User: What surface does this 77-residue minibinder cover on its target, a bacterial ATP-dependent double-stranded DNA exonuclease?

Target: MKLLPPWHNMLSNAHCVSAWSRCMGRLVPQQKRLAQLMVTIQNVTLEQTQRNAALNEMRQRYKEKTQQLADVKTICEQEARIKTLEAPARAVTGGSALPTLWFHQPPGGRGVSGAGAWC

Starting binder: TIKEIFDITVIFIEANTDIIKKIVKKITKIIKKAKKKKHHDDDDDDKIKKLLKILKILLKANDRLLRLLKKILDSII

Computed backbone of the complex, before any changes:
Amino acid sequence: MKLLPPWHNMLSNAHCVSAWSRCMGRLVPQQKRLAQLMVTIQNVTLEQTQRNAALNEMRQRYKEKTQQLADVKTICEQEARIKTLEAPARAVTGGSALPTLWFHQPPGGRGVSGAGAWC
Amino acid sequence: TIKEIFDITVIFIEANTDIIKKIVKKITKIIKKAKKKKHHDDDDDDKIKKLLKILKILLKANDRLLRLLKKILDSII
């Protein structure tokens, strides 16, 4: 509870109350406006921080996807190189490569494969 | 190429972000000065309103650009 100012006894009718309301209305709107603007700026700052985090996440995802594509390309090149080394046997035999894919190695390779070295 | 579109879009987002940061600093300075004033200044209010309108436009533009980046990433998969 706050004491009224000493001059409050001069406020005796609707005109005095209306003058007080206009003065308080000017002060309250300015203070309220500035407080609302501060909240708005804080919200804008938060939104921008969230957008920057989303951007950084998308940059990271892009980097990961490009690395995955590079890895797949490397694997495909290695498989093509392996098939190129196998193609001379197919060309010599006239295109019987499909049965070769399903068959084990020739029996003459037993001594070579004794230690498991295939390269 | 898709990489070029991605990189250009990131540059636009970063440019908009820099402008947003500058406008936020400017509004913050105006608010600090307005708190020290004894009287209401309508010119400060008008300036802040215009700057807030620009901020809303730039935030919406960055939202659209971020959605574009997401679509680009999804198209790679």
């Amino acid at each position: 509870m706050k004491l009224l100012p000493p001059w409050h006894n001069m406020l005796s009718n609707a005109h005095c109350v209306s003058a007080w309301s206009r003065c308080m209305g000017r002060l309250v709107p300015q203070q309220k406006r500035l407080a609302q603007l501060m909240v708005t700026i804080q919200n804008v700052t938060l939104e921008q921080t969230q957008r920057n985090a989303a951007l950084n996440e998308m940059r990271q995802r892009y980097k990961e996807k490009t690395q995955q594509l590079a890895d797949v390309k490397t694997i495909c090149e290695q498989e093509a190189r392996i098939k190129t080394l196998e193609a001379p046997a197919r060309a010599v035999t006239g295109g019987s490569a499909l049965p070769t894919l399903w068959f084990h190695q020739p029996p003459g390779g037993r001594g070579v494969s004794g230690a498991g070295a295939w390269c | 190429t898709i990489k070029e579109i991605f990189d250009i879009t990131v540059i636009f987002i970063e440019a908009n972000t820099d402008i947003i940061k500058k406008i936020v600093k400017k509004i913050t300075k105006i608010i600090k000065k307005a708190k020290k004033k004894k009287h209401h200044d309508d010119d400060d209010d008008d300036k802040i309103k215009k700057l807030l309108k620009i901020l809303k436009i730039l935030l919406k533009a960055n939202d659209r650009l971020l959605r574009l980046l997401k679509k680009i990433l999804d198209s790679i998969i």

Expert: Its two helices cover a long helical stretch, from the target's Gln30 through Leu37, Val44, Leu55 and Met58 to Tyr62 and Lys65. All structures and binding outcomes here are computed, not measured.

User: Does changing the binder's lysine 3 to methionine and isoleucine 48 to valine tighten its hold?

Expert: Seemingly not; the predicted grip stays similar. Met3 adds the target's Thr66 to its Tyr62 contact, and Val48 still meets Leu37. The starting design remains the template for further substitutions.

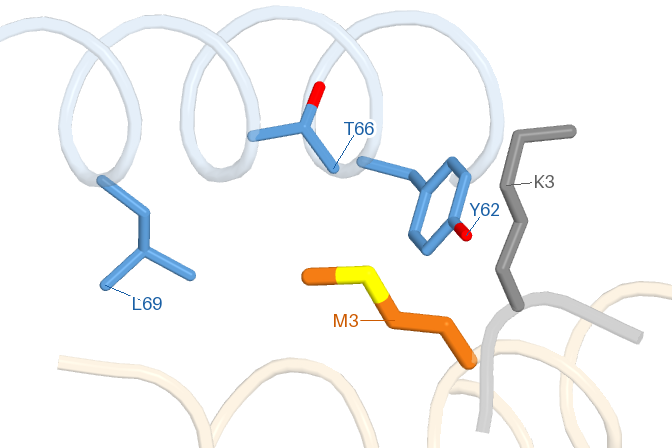
Lysine 3 to methionine near Tyr62, Thr66 and Leu69, with the old side chain gray, the new orange and target residues blue. In every panel, a dashed line is a polar contact in that particular model; only those that persist from model to model count as bonds in the text.

User: Do phenylalanine 6 to leucine, leucine 52 to phenylalanine, leucine 73 to tyrosine and aspartate 74 to glutamate reduce affinity?

Expert: Yes, predicted affinity drops sharply, and no reliable pose emerges. The template's Phe6 and Leu73 both lie against the target's Tyr62, so disrupted packing there is one possible cause.

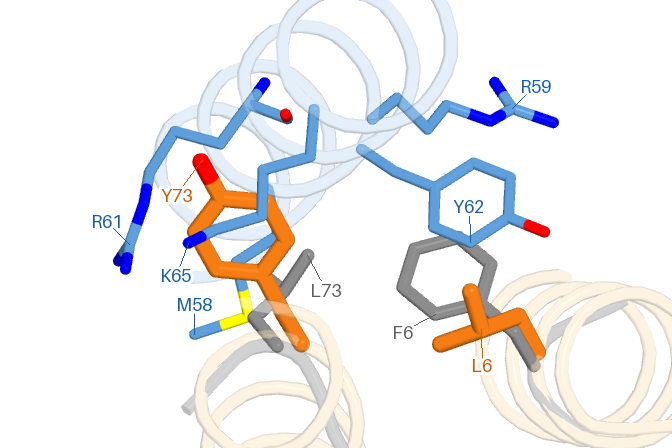
Leucine 73 to tyrosine and phenylalanine 6 to leucine, overlaid on the template's pose near Met58 and Tyr62.

User: Are phenylalanine 6 to arginine, threonine 17 to tyrosine, aspartate 45 to glutamate and leucine 69 to methionine harmful or helpful?

Expert: Very harmful, apparently; the model cannot place this variant confidently. Charge replaces the ring beside the target's Tyr62, and bulk replaces the threonine hydrogen-bonded to Gln48. Either could be responsible.

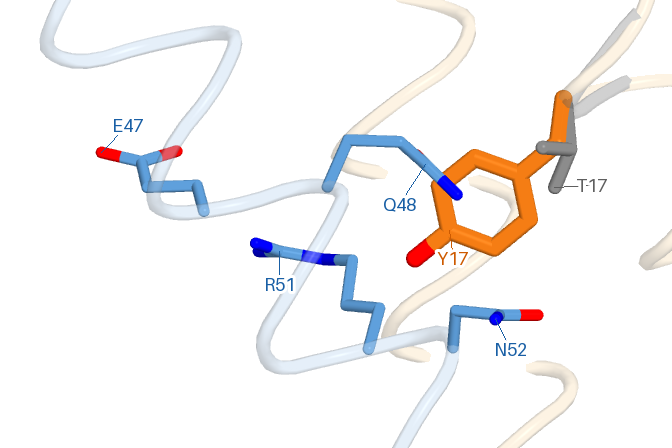
Threonine 17 to tyrosine, overlaid on the template's pose near Gln48 and Asn52.

User: Is binding lower or higher after lysine 3 to phenylalanine and histidine 40 to tyrosine?

Expert: Higher, by prediction, and this becomes the template. Phe3 reaches beyond the target's Tyr62 to Thr66 and Leu69. Where His40 touched only Gln30, the loop's Tyr40 adds a backbone hydrogen bond to it and covers Arg33, Leu34 and Leu37. Broader nonpolar coverage at both ends plausibly helps, though the credit cannot be divided.

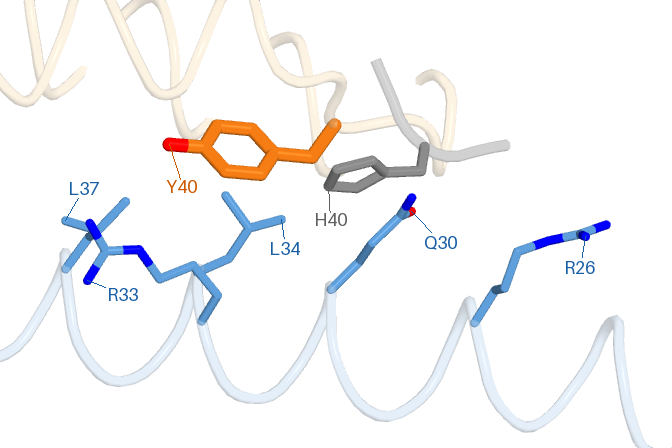
Histidine 40 to tyrosine near Gln30, Arg33, Leu34 and Leu37.

User: Does the variant with phenylalanine 6 to leucine and tyrosine 40 to aspartate grip more tightly?

Expert: Seemingly not; its predicted grip loosens greatly, leaving no dependable pose. Two interface rings disappear, and a charged aspartate probably suits the target's Leu34 and Leu37 poorly.

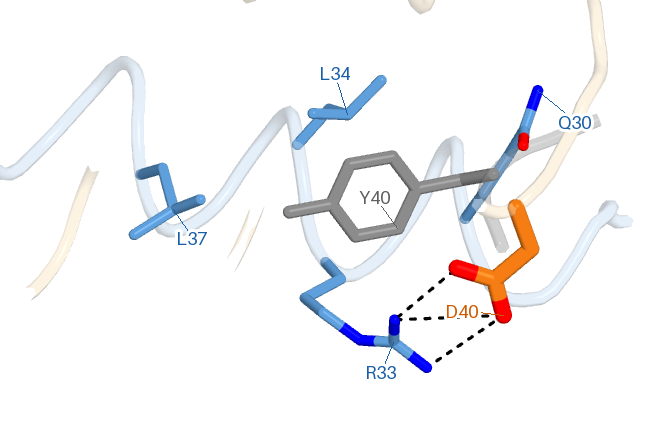
Tyrosine 40 to aspartate near Arg33, Leu34 and Leu37.

User: Do isoleucine 20 to leucine, lysine 49 to methionine, leucine 55 to lysine and leucine 69 to tyrosine reduce affinity?

Expert: Yes, severely in the prediction, which finds no convincing arrangement. The replaced leucines rested on the target's Val44 and Met58, where burying a charge or fitting a ring may be costly.

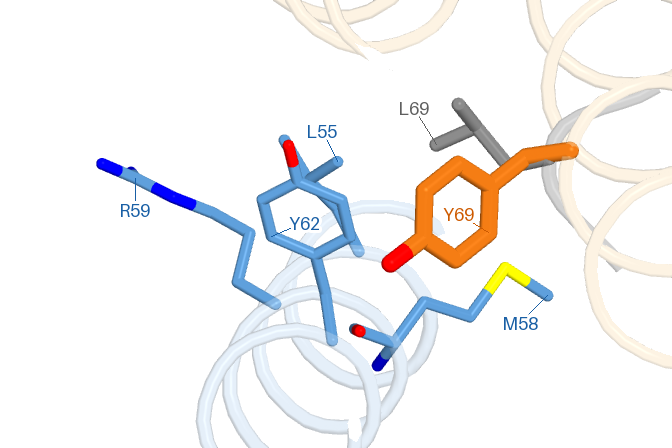
Leucine 69 to tyrosine, overlaid on the template's pose near Leu55 and Met58.

User: Are phenylalanine 3 to valine and phenylalanine 6 to methionine harmful or helpful?

Expert: Very harmful, the prediction says. Met6 still meets the target's Tyr62, but the short Val3 only grazes it and loses Thr66 and Leu69. This suggests that the patch favors large rings.

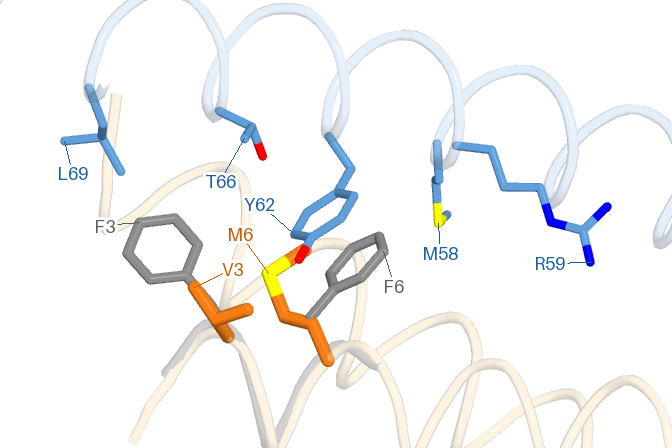
Phenylalanine 3 to valine and phenylalanine 6 to methionine near Tyr62, Thr66 and Leu69.

User: Is binding lower or higher after isoleucine 20 to tyrosine, isoleucine 31 to threonine, leucine 59 to glutamine and leucine 73 to tyrosine?

Expert: Predicted binding is lower. Tyr20 gains hydrogen bonds to the target's Arg51 and Val44 backbone, and Tyr73 gains a backbone bond to Lys65. However, Thr31 loses the target's Leu34 and Gln59 loses Val44. The new bonds perhaps cannot repay the lost hydrophobic packing.

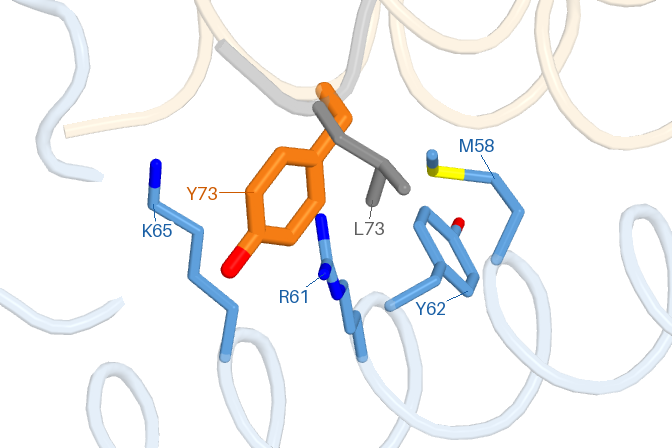
Leucine 73 to tyrosine near Met58, Arg61, Tyr62 and Lys65.

User: Do phenylalanine 3 to leucine, threonine 17 to asparagine, aspartate 45 to asparagine and leucine 66 to isoleucine tighten the hold?

Expert: Seemingly not; the modelled grip loosens. Asn17 hydrogen-bonds to the target's Asn52, but Leu3 keeps only Tyr62, and Ile66 loses the target's Leu55. Salt bridges from binder positions 45 and 63 to Arg33 and Arg51 also vanish, so several losses may add up.

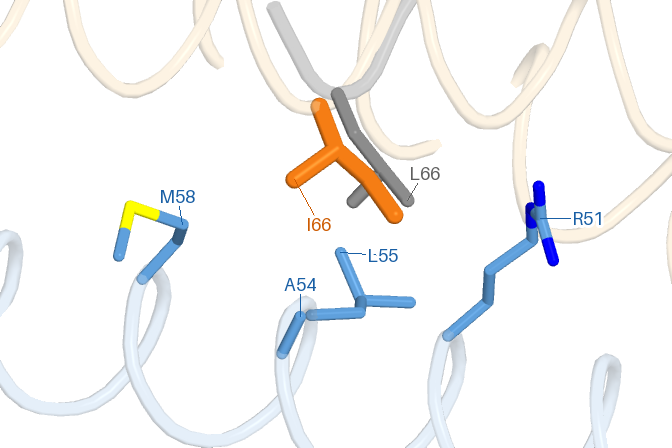
Leucine 66 to isoleucine near Arg51, Ala54 and Leu55.

User: Do phenylalanine 6 to tyrosine, isoleucine 20 to valine, lysine 37 to asparagine and tyrosine 40 to histidine reduce affinity?

Expert: No, predicted affinity holds and the template stays. Tyr6 and Val20 keep the target's Tyr62 and Gln48, while position 37 makes no lasting contact. His40 loses Leu37 but hydrogen-bonds to Arg33, so tyrosine seems replaceable here.

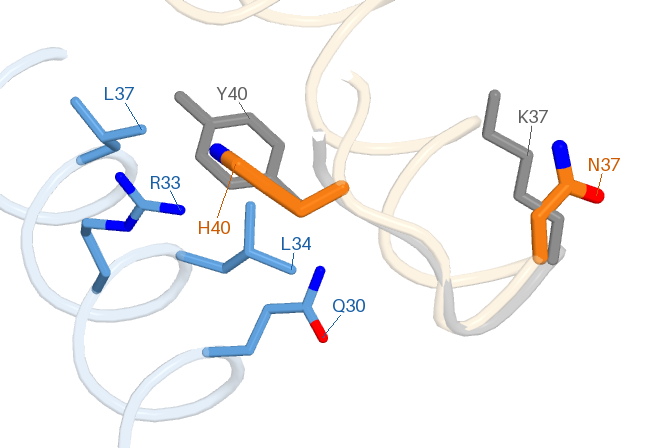
Tyrosine 40 to histidine and lysine 37 to asparagine near Gln30, Arg33 and Leu34.

User: Are isoleucine 31 to leucine and leucine 69 to arginine harmful or helpful?

Expert: Very harmful, apparently, with no credible pose predicted. Arginine brings charge to a contact with the target's Met58, although reshaping position 31 against Leu34, Leu37 and Met38 could also matter.

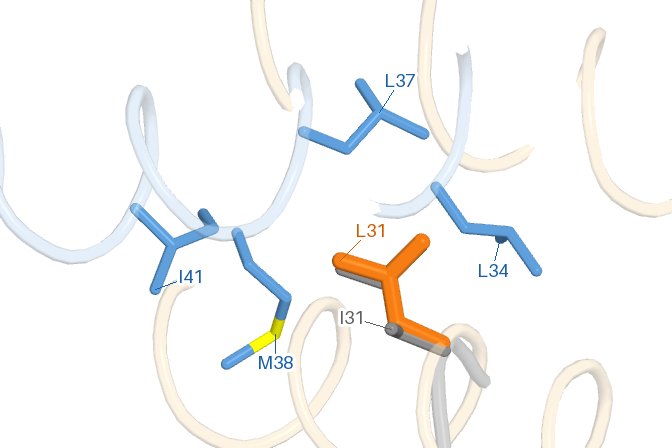
Isoleucine 31 to leucine, overlaid on the template's pose near Leu34, Leu37 and Met38.

User: Is binding lower or higher after phenylalanine 6 to tyrosine and threonine 17 to serine?

Expert: Neither; it is predicted to be essentially the same, so neither substitution is kept. Tyr6 preserves a ring against the target's Tyr62, and Ser17 trades packing on Gln48 for a hydrogen bond to it.

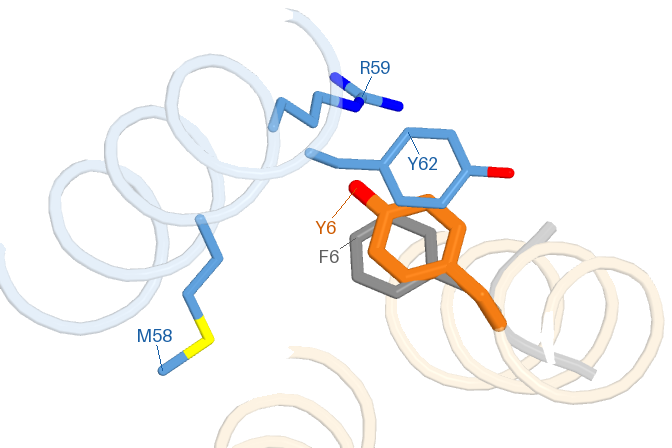
Phenylalanine 6 to tyrosine near Met58, Arg59 and Tyr62.

User: Do lysine 38 to methionine, tyrosine 40 to isoleucine, isoleucine 48 to asparagine and isoleucine 77 to alanine tighten the hold?

Expert: Seemingly not; the predicted grip is far looser and the pose uncertain. Tyr40 and Ile48 both covered the target's Leu37, making them likelier causes than positions 38 and 77, which only skimmed the target.

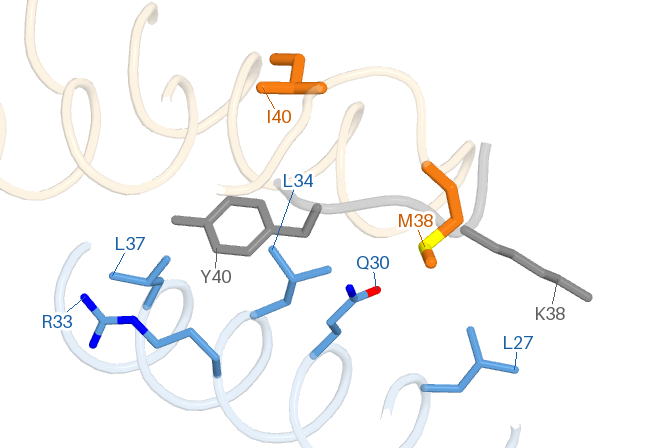
Tyrosine 40 to isoleucine and lysine 38 to methionine, overlaid on the template's pose near Gln30 and Leu37.

User: Do lysine 35 to alanine, leucine 55 to isoleucine, leucine 59 to phenylalanine and leucine 73 to isoleucine reduce affinity?

Expert: No, they raise predicted affinity, and all four enter the template. Phe59 keeps the target's Val44 and Arg51, loses a backbone hydrogen bond, and spreads onto Glu47 and Gln48. Ile55 and Ile73 retain their partners, while Ala35 stays peripheral. The ring lying across long polar side chains is a plausible explanation, but is never tested alone.

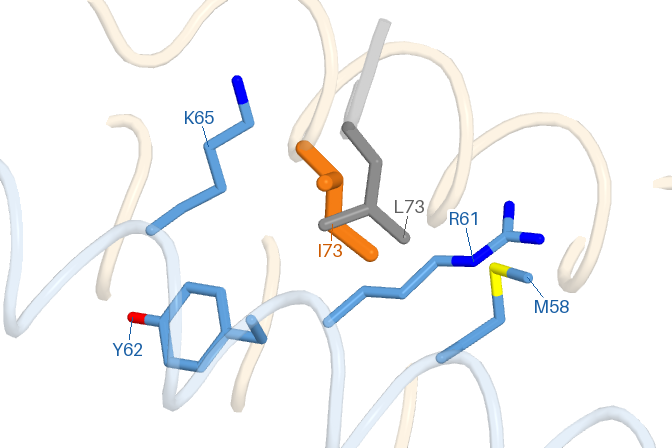
Leucine 73 to isoleucine near Met58, Arg61, Tyr62 and Lys65.

User: Are phenylalanine 6 to tyrosine, isoleucine 27 to valine, alanine 34 to leucine and leucine 52 to phenylalanine harmful or helpful?

Expert: Neither, by prediction, so the template stands. Phe52 extends from the target's Thr40 to Ile41 and Val44, while Tyr6 and Val27 keep their partners. Position 34 packs less closely and Tyr40 loses the target's Leu34 and Leu37, perhaps cancelling the gain.

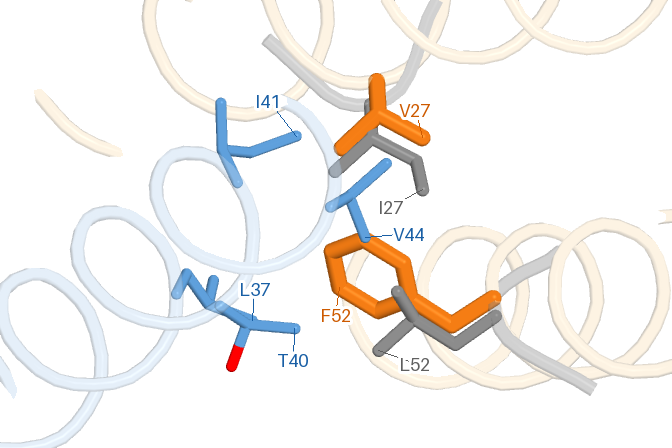
Leucine 52 to phenylalanine and isoleucine 27 to valine near Thr40, Ile41 and Val44.

User: Is binding lower or higher after phenylalanine 6 to tyrosine and valine 24 to isoleucine?

Expert: Neither; predicted binding barely changes, and the template is kept. The longer Ile24 settles against the target's Ile41 and Val44, and Tyr6 still meets Tyr62, but the binder's Val10 and Thr17 lose packing.

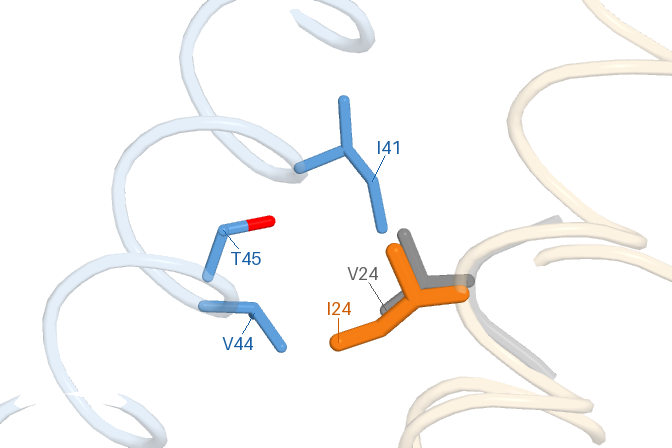
Valine 24 to isoleucine near Ile41, Val44 and Thr45.

User: Which design is best overall, and what does this target want?

Expert: The template carrying Phe3, Ala35, Tyr40, Ile55, Phe59 and Ile73 is predicted to bind far better than the start.

Final binder: TIFEIFDITVIFIEANTDIIKKIVKKITKIIKKAAKKKHYDDDDDDKIKKLLKIIKILFKANDRLLRLLKKIIDSII

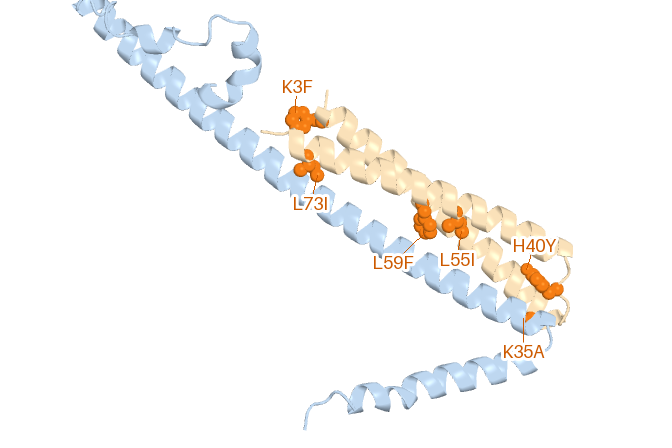
The final complex, with the target pale blue, the binder pale orange and side chains differing from the start as orange spheres.

The predictions favor rings at binder positions 3 and 6 against the target's Tyr62, at 40 near Gln30 and Leu34, and at 59 over Val44 and Arg51. Tyrosine appears acceptable at 6, as does histidine at 40.

They also favor aliphatic side chains at binder positions 31 and 48 against the target's Leu37, 55 against Val44, 66 against Leu55, and 69 and 73 against Met58. The binder's Glu14, Asp45 and Asp63 pair with the target's Arg59, Arg33 and Arg51.

The predictions discourage removing those rings or putting charged or polar groups into the hydrophobic contacts, although that evidence comes entirely from combined substitutions.